Designing a minibinder for an MPN domain-containing protein

How can a small helical protein cover a greasy patch surrounded by charge? The site on this MPN domain-containing protein from Chloroflexota centres on a helix where leucines and methionine lie among acidic and basic side chains. A binder must bury the hydrocarbon while leaving those charges a partner or access to water.

Target sequence: MLKLTLQLHDQINNYAISSYPFEGCGILLGRVENGKNIVTSIFPVPNRWEVEEERRVRFLISDKDMLRAELAAAEQDVDVIGIFHSHPDHPPIASPRDLAWAAWPGYSYLITEVWECRPGISRSWQLLEDRSGFVEEEVEIE

Starting binder, 79 residues: GLSPVEQKLNPEEIARYRRLKPRLLQYYKMAANDARELGDAETEREARDAYAELDAGRLPINEAIAKLGTFYRRLKAQN

Predicted structure:
């Protein structure tokens, strides 16, 4: 289960809108309590996918940006607990490409759809421990 | 089996350790390379040593994160 405030969800949605028509992306910072991923802040990053026109359906978070997020989490006494990205003009469903990028069981992979510069729904996914696929998790907004 | 660090941890702490360790190993490789590029042989050596201790399951996660932060503050001061 992924838990975040309405305020943080609005920040994620606004970043997704500002990235349209490209996939926006970033890191979820927070803590794990009783198997629940609790977001305390977000760390938006540039989509580093090399081929610009492909950024409409692909994203890349660089290792350097992941490191910056890890150090920022440590300063806040929290952890990296997931990533978020947007799907411009397609559903918030984890794709085979998302599976190829997923490296961390237990992280939340929050996907927000954006339709014609407007945010749609968000869904969150976790990588199975054997890395064979994603399973959807509940998103609680409070 | 449990590594030496994991033997001292509860199940939630083991889960956090296993989640963070692979990424921290990558970050220590980056730190060693960045130190080498800047000519900081001592930091390079320290980063490689910490990598080996982390890989062997002897470096606790919070200590590994703190050490990594120290290395990058040190390297940034040289720019």
């Amino acid at each position: 289960m992924l838990k975040l405030t309405l305020q943080l969800h609005d920040q994620i949605n606004n970043y997704a809108i500002s990235s349209y028509p490209f996939e926006g992306c970033g890191i979820l910072l927070g803590r794990v309590e009783n198997g629940k991923n609790i977001v305390t802040s977000i760390f938006p990053v540039p989509n580093r996918w090399e081929v610009e026109e492909e950024r409409r359906v692909r994203f890349l978070i660089s290792d350097k940006d992941m490191l910056r997020a890890e150090l920022a989490a440590a300063e806040q006494d929290v952890d990296v607990i997931g990533i978020f990205h947007s799907h411009p003009d397609h559903p918030p469903i984890a794709s085979p490409r998302d599976l190829a990028w997923a490296a961390w069981p237990g992280y939340s992979y929050l996907i927000t759809e954006v339709w014609e510069c407007r945010p749609g729904i968000s869904r969150s996914w976790q990588l199975l421990e054997d890395r064979s696929g994603f399973v959807e998790e509940e998103v609680e907004i409070e | 089996g449990l590594s030496p660090v994991e033997q001292k941890l509860n199940p939630e702490e083991i889960a956090r350790y296993r989640r963070l360790k692979p990424r921290l190993l990558q970050y220590y490789k980056m730190a060693a390379n960045d130190a080498r590029e800047l000519g900081d042989a001592e930091t390079e050596r320290e980063a490689r040593d910490a990598y080996a201790e982390l890989d062997a399951g002897r470096l606790p996660i919070n200590e590994a994160i703190a050490k990594l932060g120290t290395f990058y503050r040190r390297l940034k001061a040289q720019n």

The binder meets the site with helices 2 and 4. All structures and binding outcomes here come from computation, not measurement. Each step mutates the parent, the best binder so far, and is compared with it.

Q: Step 1 makes E12H and L20N in helix 2. How does the variant fare?

A: It ranks worse and is dropped. In the parent, Glu12 grazes target Glu33 and Asn34, and Leu20 grazes target Glu70, Asp79 and Tyr107. The variant cannot be placed reliably, and such faint contacts do not explain the decline.

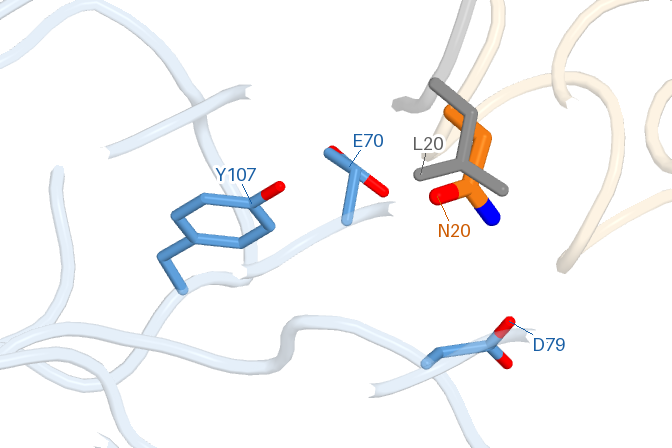
L20N is shown with target Glu70, Asp79 and Tyr107, the old side chain gray, the new orange and the target's residues blue. The close-ups each come from a single predicted structure, whose polar contacts are dashed; the text counts only contacts that most of the models share.

Q: Step 2 combines R16N in helix 2 with I65W in helix 4. What happens?

A: The pair comes out behind, with no dependable pose. Binder Arg16 forms a salt bridge with target Asp79, which neutral asparagine cannot keep. Tryptophan may also crowd target Glu70 and Ala74, which binder Ile65 only brushes. Either mutation could be responsible.

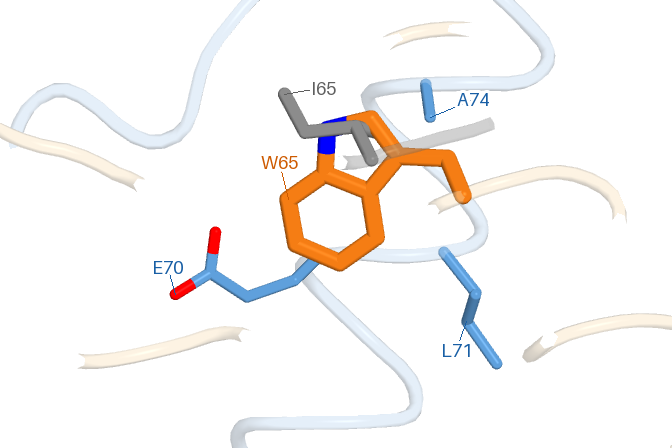
I65W is shown with target Glu70, Leu71 and Ala74.

Q: What does Y27H, in helix 2, do in step 3?

A: Predicted binding worsens, so tyrosine stays. Binder Tyr27 lies against target Met66, Leu67 and Glu70 and hydrogen-bonds to the Met66 backbone. The variant's placement is uncertain, but histidine's smaller, more polar ring probably covers this surface less well.

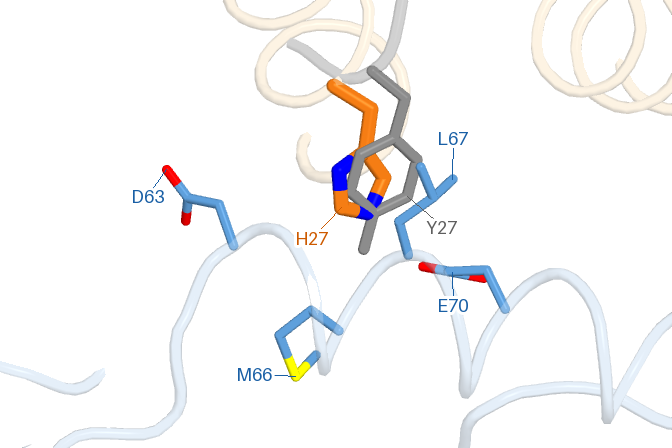
Y27H appears with target Asp63, Met66, Leu67 and Glu70.

Q: Step 4 pairs Q26R with D34S, both in helix 2. Where does it rank?

A: Below the parent, and without a reliable pose. Binder Gln26 hydrogen-bonds to target Asp63, and binder Asp34 forms a salt bridge with target Lys64. Serine gives up that charge pairing and arginine may be too long for its place, though the effects are not separated.

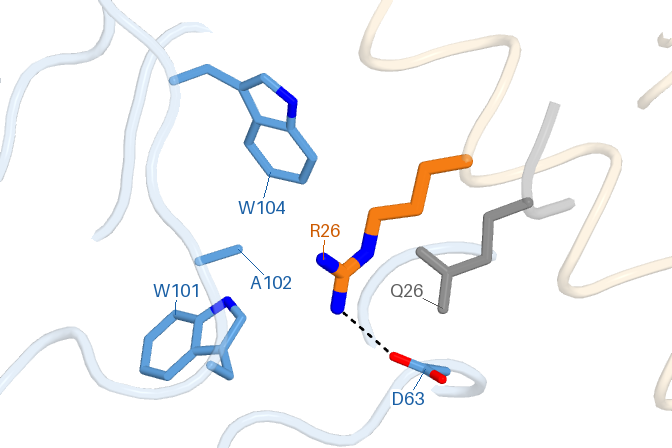
Q26R is drawn with target Asp63, Trp101 and Trp104.

Q: Step 5 introduces A31L in helix 2. What is the result?

A: It ranks far better and becomes the parent. Alanine makes no lasting contact, whereas leucine reaches target Leu67. Binder Tyr72 also settles against target Leu71, while binder Gln26 loses its hydrogen bond to target Asp63. Burying more hydrocarbon apparently outweighs that loss.

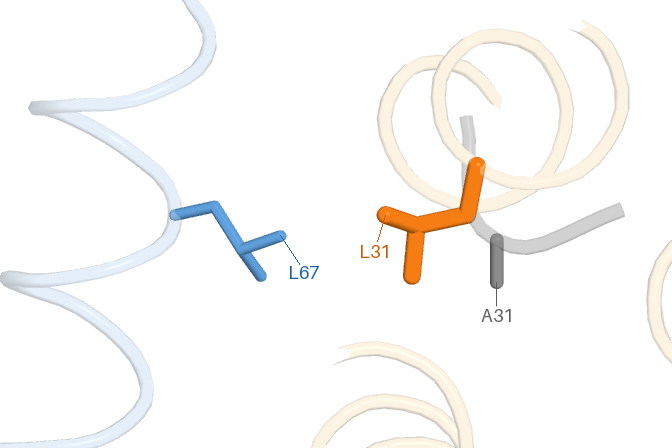
A31L is shown with target Leu67.

Q: How do L20F in helix 2 and L68V in helix 4 perform in step 6?

A: Together they are predicted to bind far worse, and no clear pose emerges. Binder Leu68 rests on target Leu67, which the shorter valine may not reach. Phenylalanine may fit poorly where binder Leu20 skims target Glu70, Asp79 and Tyr107. Neither can be blamed alone.

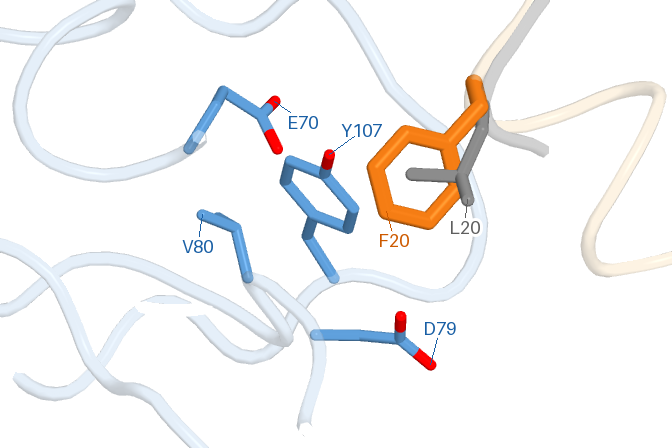
L20F appears with target Glu70, Asp79, Val80 and Tyr107.

Q: Step 7 makes R23K in helix 2. What follows?

A: The ranking hardly moves, and arginine stays. Binder Arg23 lies against target Met66 and Trp104. Lysine keeps the Trp104 contact, forms a salt bridge with target Glu70 and hydrogen-bonds to target Tyr107. Either long, positive side chain seems to suit these aromatic and acidic neighbours.

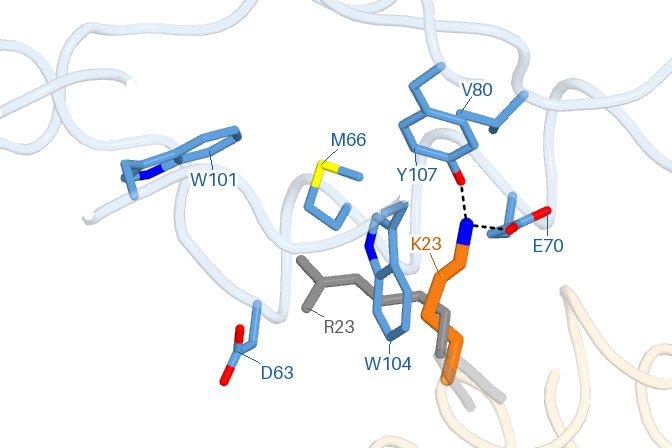
R23K is drawn with target Met66, Glu70, Trp104 and Tyr107.

Q: Step 8 joins L20K in helix 2 to I65N in helix 4. How does it compare?

A: It falls far behind in the prediction. Binder Lys20 turns faint contacts into salt bridges with target Glu70 and Asp79, but binder Leu31 loses target Leu67. Unlike isoleucine, binder Asn65 does not brush target Leu71 or Ala74. The new charge pairs apparently cannot repay the disturbed hydrophobic contacts.

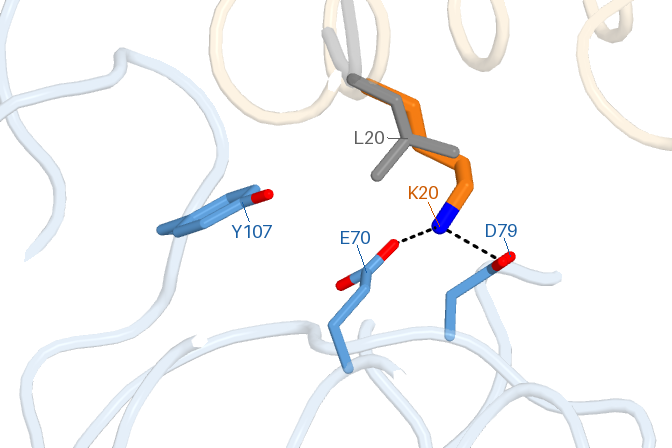
L20K is shown with target Glu70, Asp79 and Tyr107.

Q: What comes of L20N in helix 2 with K76E in helix 4, in step 9?

A: The variant ranks better, and both mutations carry forward. Binder position 20 still only skims target Glu70 and Asp79, and position 76 has no steady partner before or after. Binder Arg23 gains a salt bridge with target Glu70, but the mutated residues' own contacts do not explain the improvement.

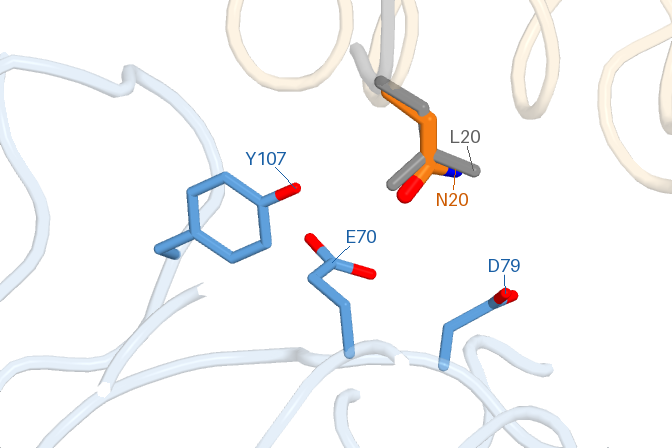
L20N appears with target Glu70, Asp79 and Tyr107.

Q: Step 10 makes R23G and Y27V in helix 2. What is predicted?

A: Far worse binding is predicted, with no trustworthy pose. Glycine removes the side chain that engages target Glu70, Trp104 and Tyr107, and valine lacks tyrosine's reach across target Met66, Leu67 and Glu70. Both are also mediocre or poor helix formers, which may add to the cost.

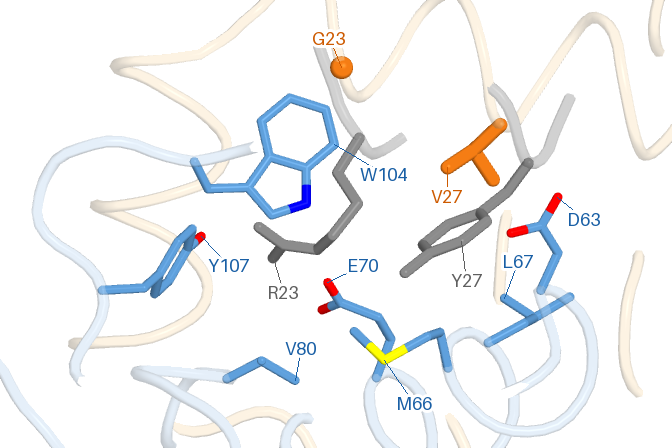
R23G and Y27V are laid onto the parent's pose, with target Met66, Leu67, Glu70, Trp104 and Tyr107.

Q: Step 11 applies N20L in helix 2. How does it rank?

A: About level, so the parent keeps Asn20. Both side chains only graze target Glu70 and Asp79. This suggests that K76E supplies the gain in step 9, perhaps through longer-range electrostatics.

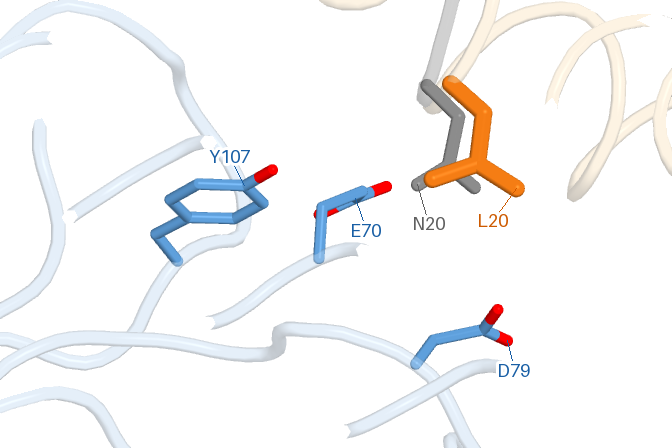
N20L is drawn with target Glu70, Asp79 and Tyr107.

Q: In step 12, Y27R in helix 2 accompanies Y72E in helix 4. What happens?

A: The design ranks far worse and cannot be placed with confidence. Binder Tyr27 covers target Met66, Leu67 and Glu70, while binder Tyr72 covers target Leu67, Arg68 and Leu71 and hydrogen-bonds to that arginine. Charged replacements probably make poor covers for the leucines.

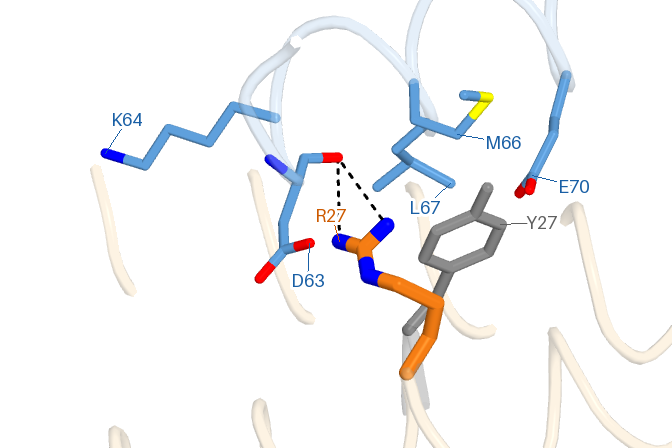
Y27R is shown with target Asp63, Lys64, Met66, Leu67 and Glu70.

Q: Where does R19Y, in helix 2, leave the design in step 13?

A: Behind the parent in the prediction. Binder Arg19 leans on target Val32, whereas tyrosine meets target Tyr107 and hydrogen-bonds to the backbone of target Val80. Losing the Val32 contact, or a positive charge near target Asp79, may cost more than these contacts return.

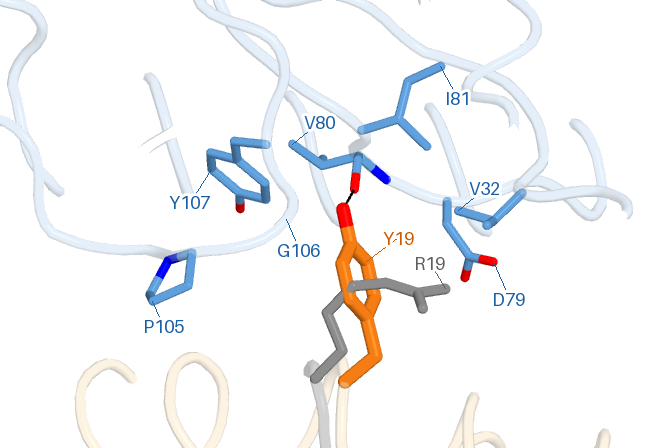
R19Y appears with target Val32, Asp79, Val80 and Tyr107.

Q: Step 14 makes I14R and N33D in helix 2. What is their effect?

A: The ranking is essentially unchanged, and neither is kept. Neither binder position holds a steady contact before or after, which probably explains why the new charges are tolerated.

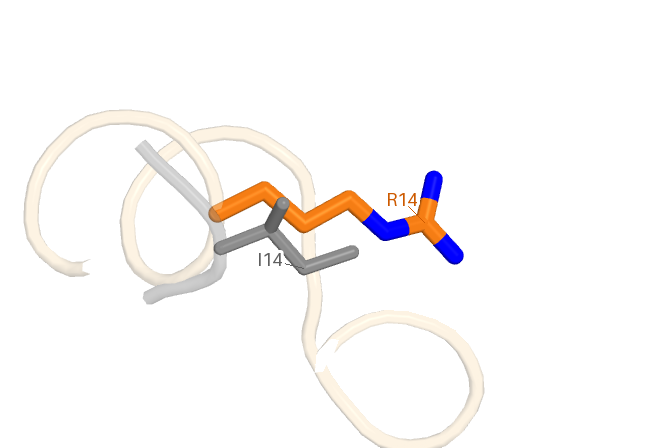
I14R is shown with no target residue near enough to draw.

Q: Step 15 combines L24F and Q26H in helix 2. How do they fare?

A: They come out ahead, giving a new parent. Binder Gln26 only grazes target Trp104, but His26 sits against target Asp63 and hydrogen-bonds to it. Binder Phe24, like leucine, just brushes target Glu70. Elsewhere, binder Tyr27 gains a hydrogen bond to target Glu70, and binder Ile65 closes onto target Glu70 and Leu71. The fit seems tighter, though the credit belongs to the pair.

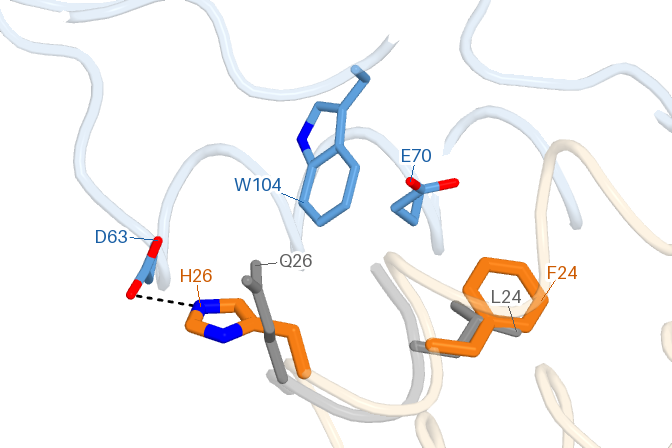
Q26H and L24F are drawn with target Asp63, Glu70 and Trp104.

Q: What do D34E in helix 2 and Y72F in helix 4 do in step 16?

A: They roughly tie with the parent, which stays. Binder Glu34 preserves the salt bridge with target Lys64. Binder Phe72 loses the hydrogen bond to target Arg68 but still covers target Leu67 and Leu71, so the ring may matter more than its hydroxyl. Binder Glu76 gains a salt bridge with target Arg68, while binder Met30 loses contact with target Lys64 and Leu67.

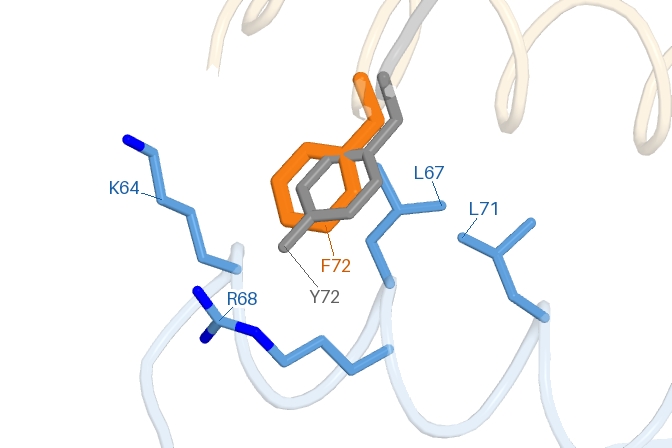
Y72F is shown with target Lys64, Leu67, Arg68 and Leu71.

Q: Step 17 introduces N20Y in helix 2. What is the outcome?

A: It is predicted to bind worse and is set aside. Where asparagine makes only glancing contact, tyrosine hydrogen-bonds to target Asp79 and the backbone of target Val80. However, binder Arg16 and Arg19 no longer rest on target Asp79 and Val32 respectively, and binder Tyr27 loses its hydrogen bond to target Glu70. The large ring probably displaces its neighbours.

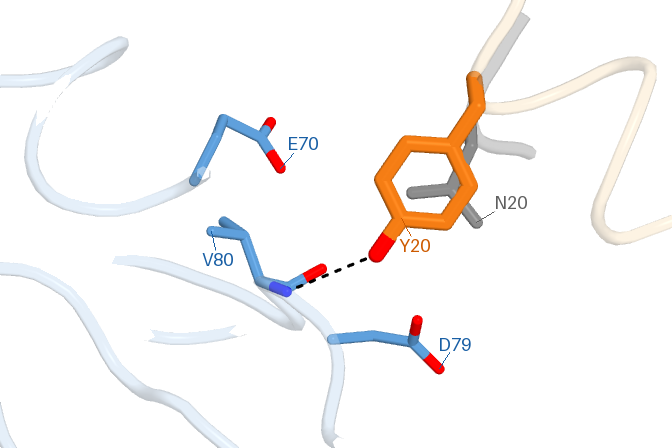
N20Y appears with target Glu70, Asp79 and Val80.

Q: Step 18 pairs I14R with D34E in helix 2. How does it compare?

A: It ranks about the same, and the parent stands. Binder position 14 still has no steady partner, and either acid at position 34 pairs with target Lys64, suggesting that charge matters more than length there.

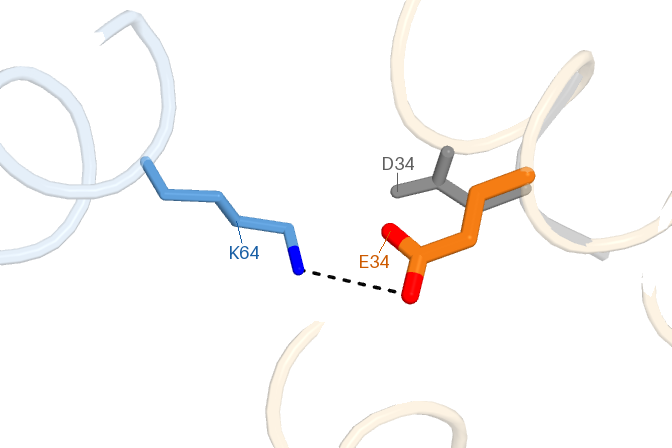
D34E is drawn with target Lys64.

The best design overall comes from step 15. It carries L20N, L24F, Q26H, A31L and K76E, ranks far better than the start, and has a confidently predicted interface.

Final binder: GLSPVEQKLNPEEIARYRRNKPRFLHYYKMLANDARELGDAETEREARDAYAELDAGRLPINEAIAKLGTFYRRLEAQN

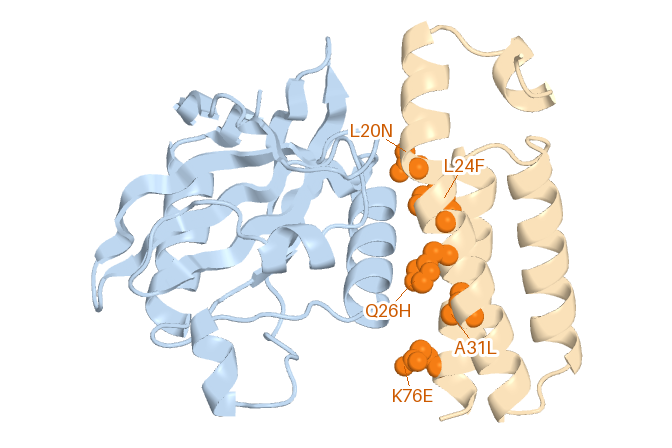
The whole final complex shows the target in pale blue and the binder in pale orange, with side chains that differ from the start as orange spheres.

The predictions favor a hydrophobic cover over target Leu67 and its neighbours. Binder Tyr27, Met30, Leu31, Leu68 and Tyr72 converge on that leucine, while binder Ile65 extends the cover to target Leu71 and Ala74. Single mutations support leucine over alanine at 31 and tyrosine over histidine at 27, and either tyrosine or phenylalanine appears to serve at 72.

Around this patch, the favored binders match the target's polar groups: arginine at 16 for target Asp79, arginine or lysine at 23 for target Glu70 and Trp104, and an acid at 34 for target Lys64. They also carry histidine at 26 for target Asp63, tested only alongside binder Phe24, and glutamate at 76, whose role is less clear.

The predictions disfavor tyrosine at binder position 19, bulky rings at 20, and variants that shrink the hydrophobic cover or make it polar. An added hydrogen bond or salt bridge at the rim is not expected to help when it comes at the expense of contacts already in place.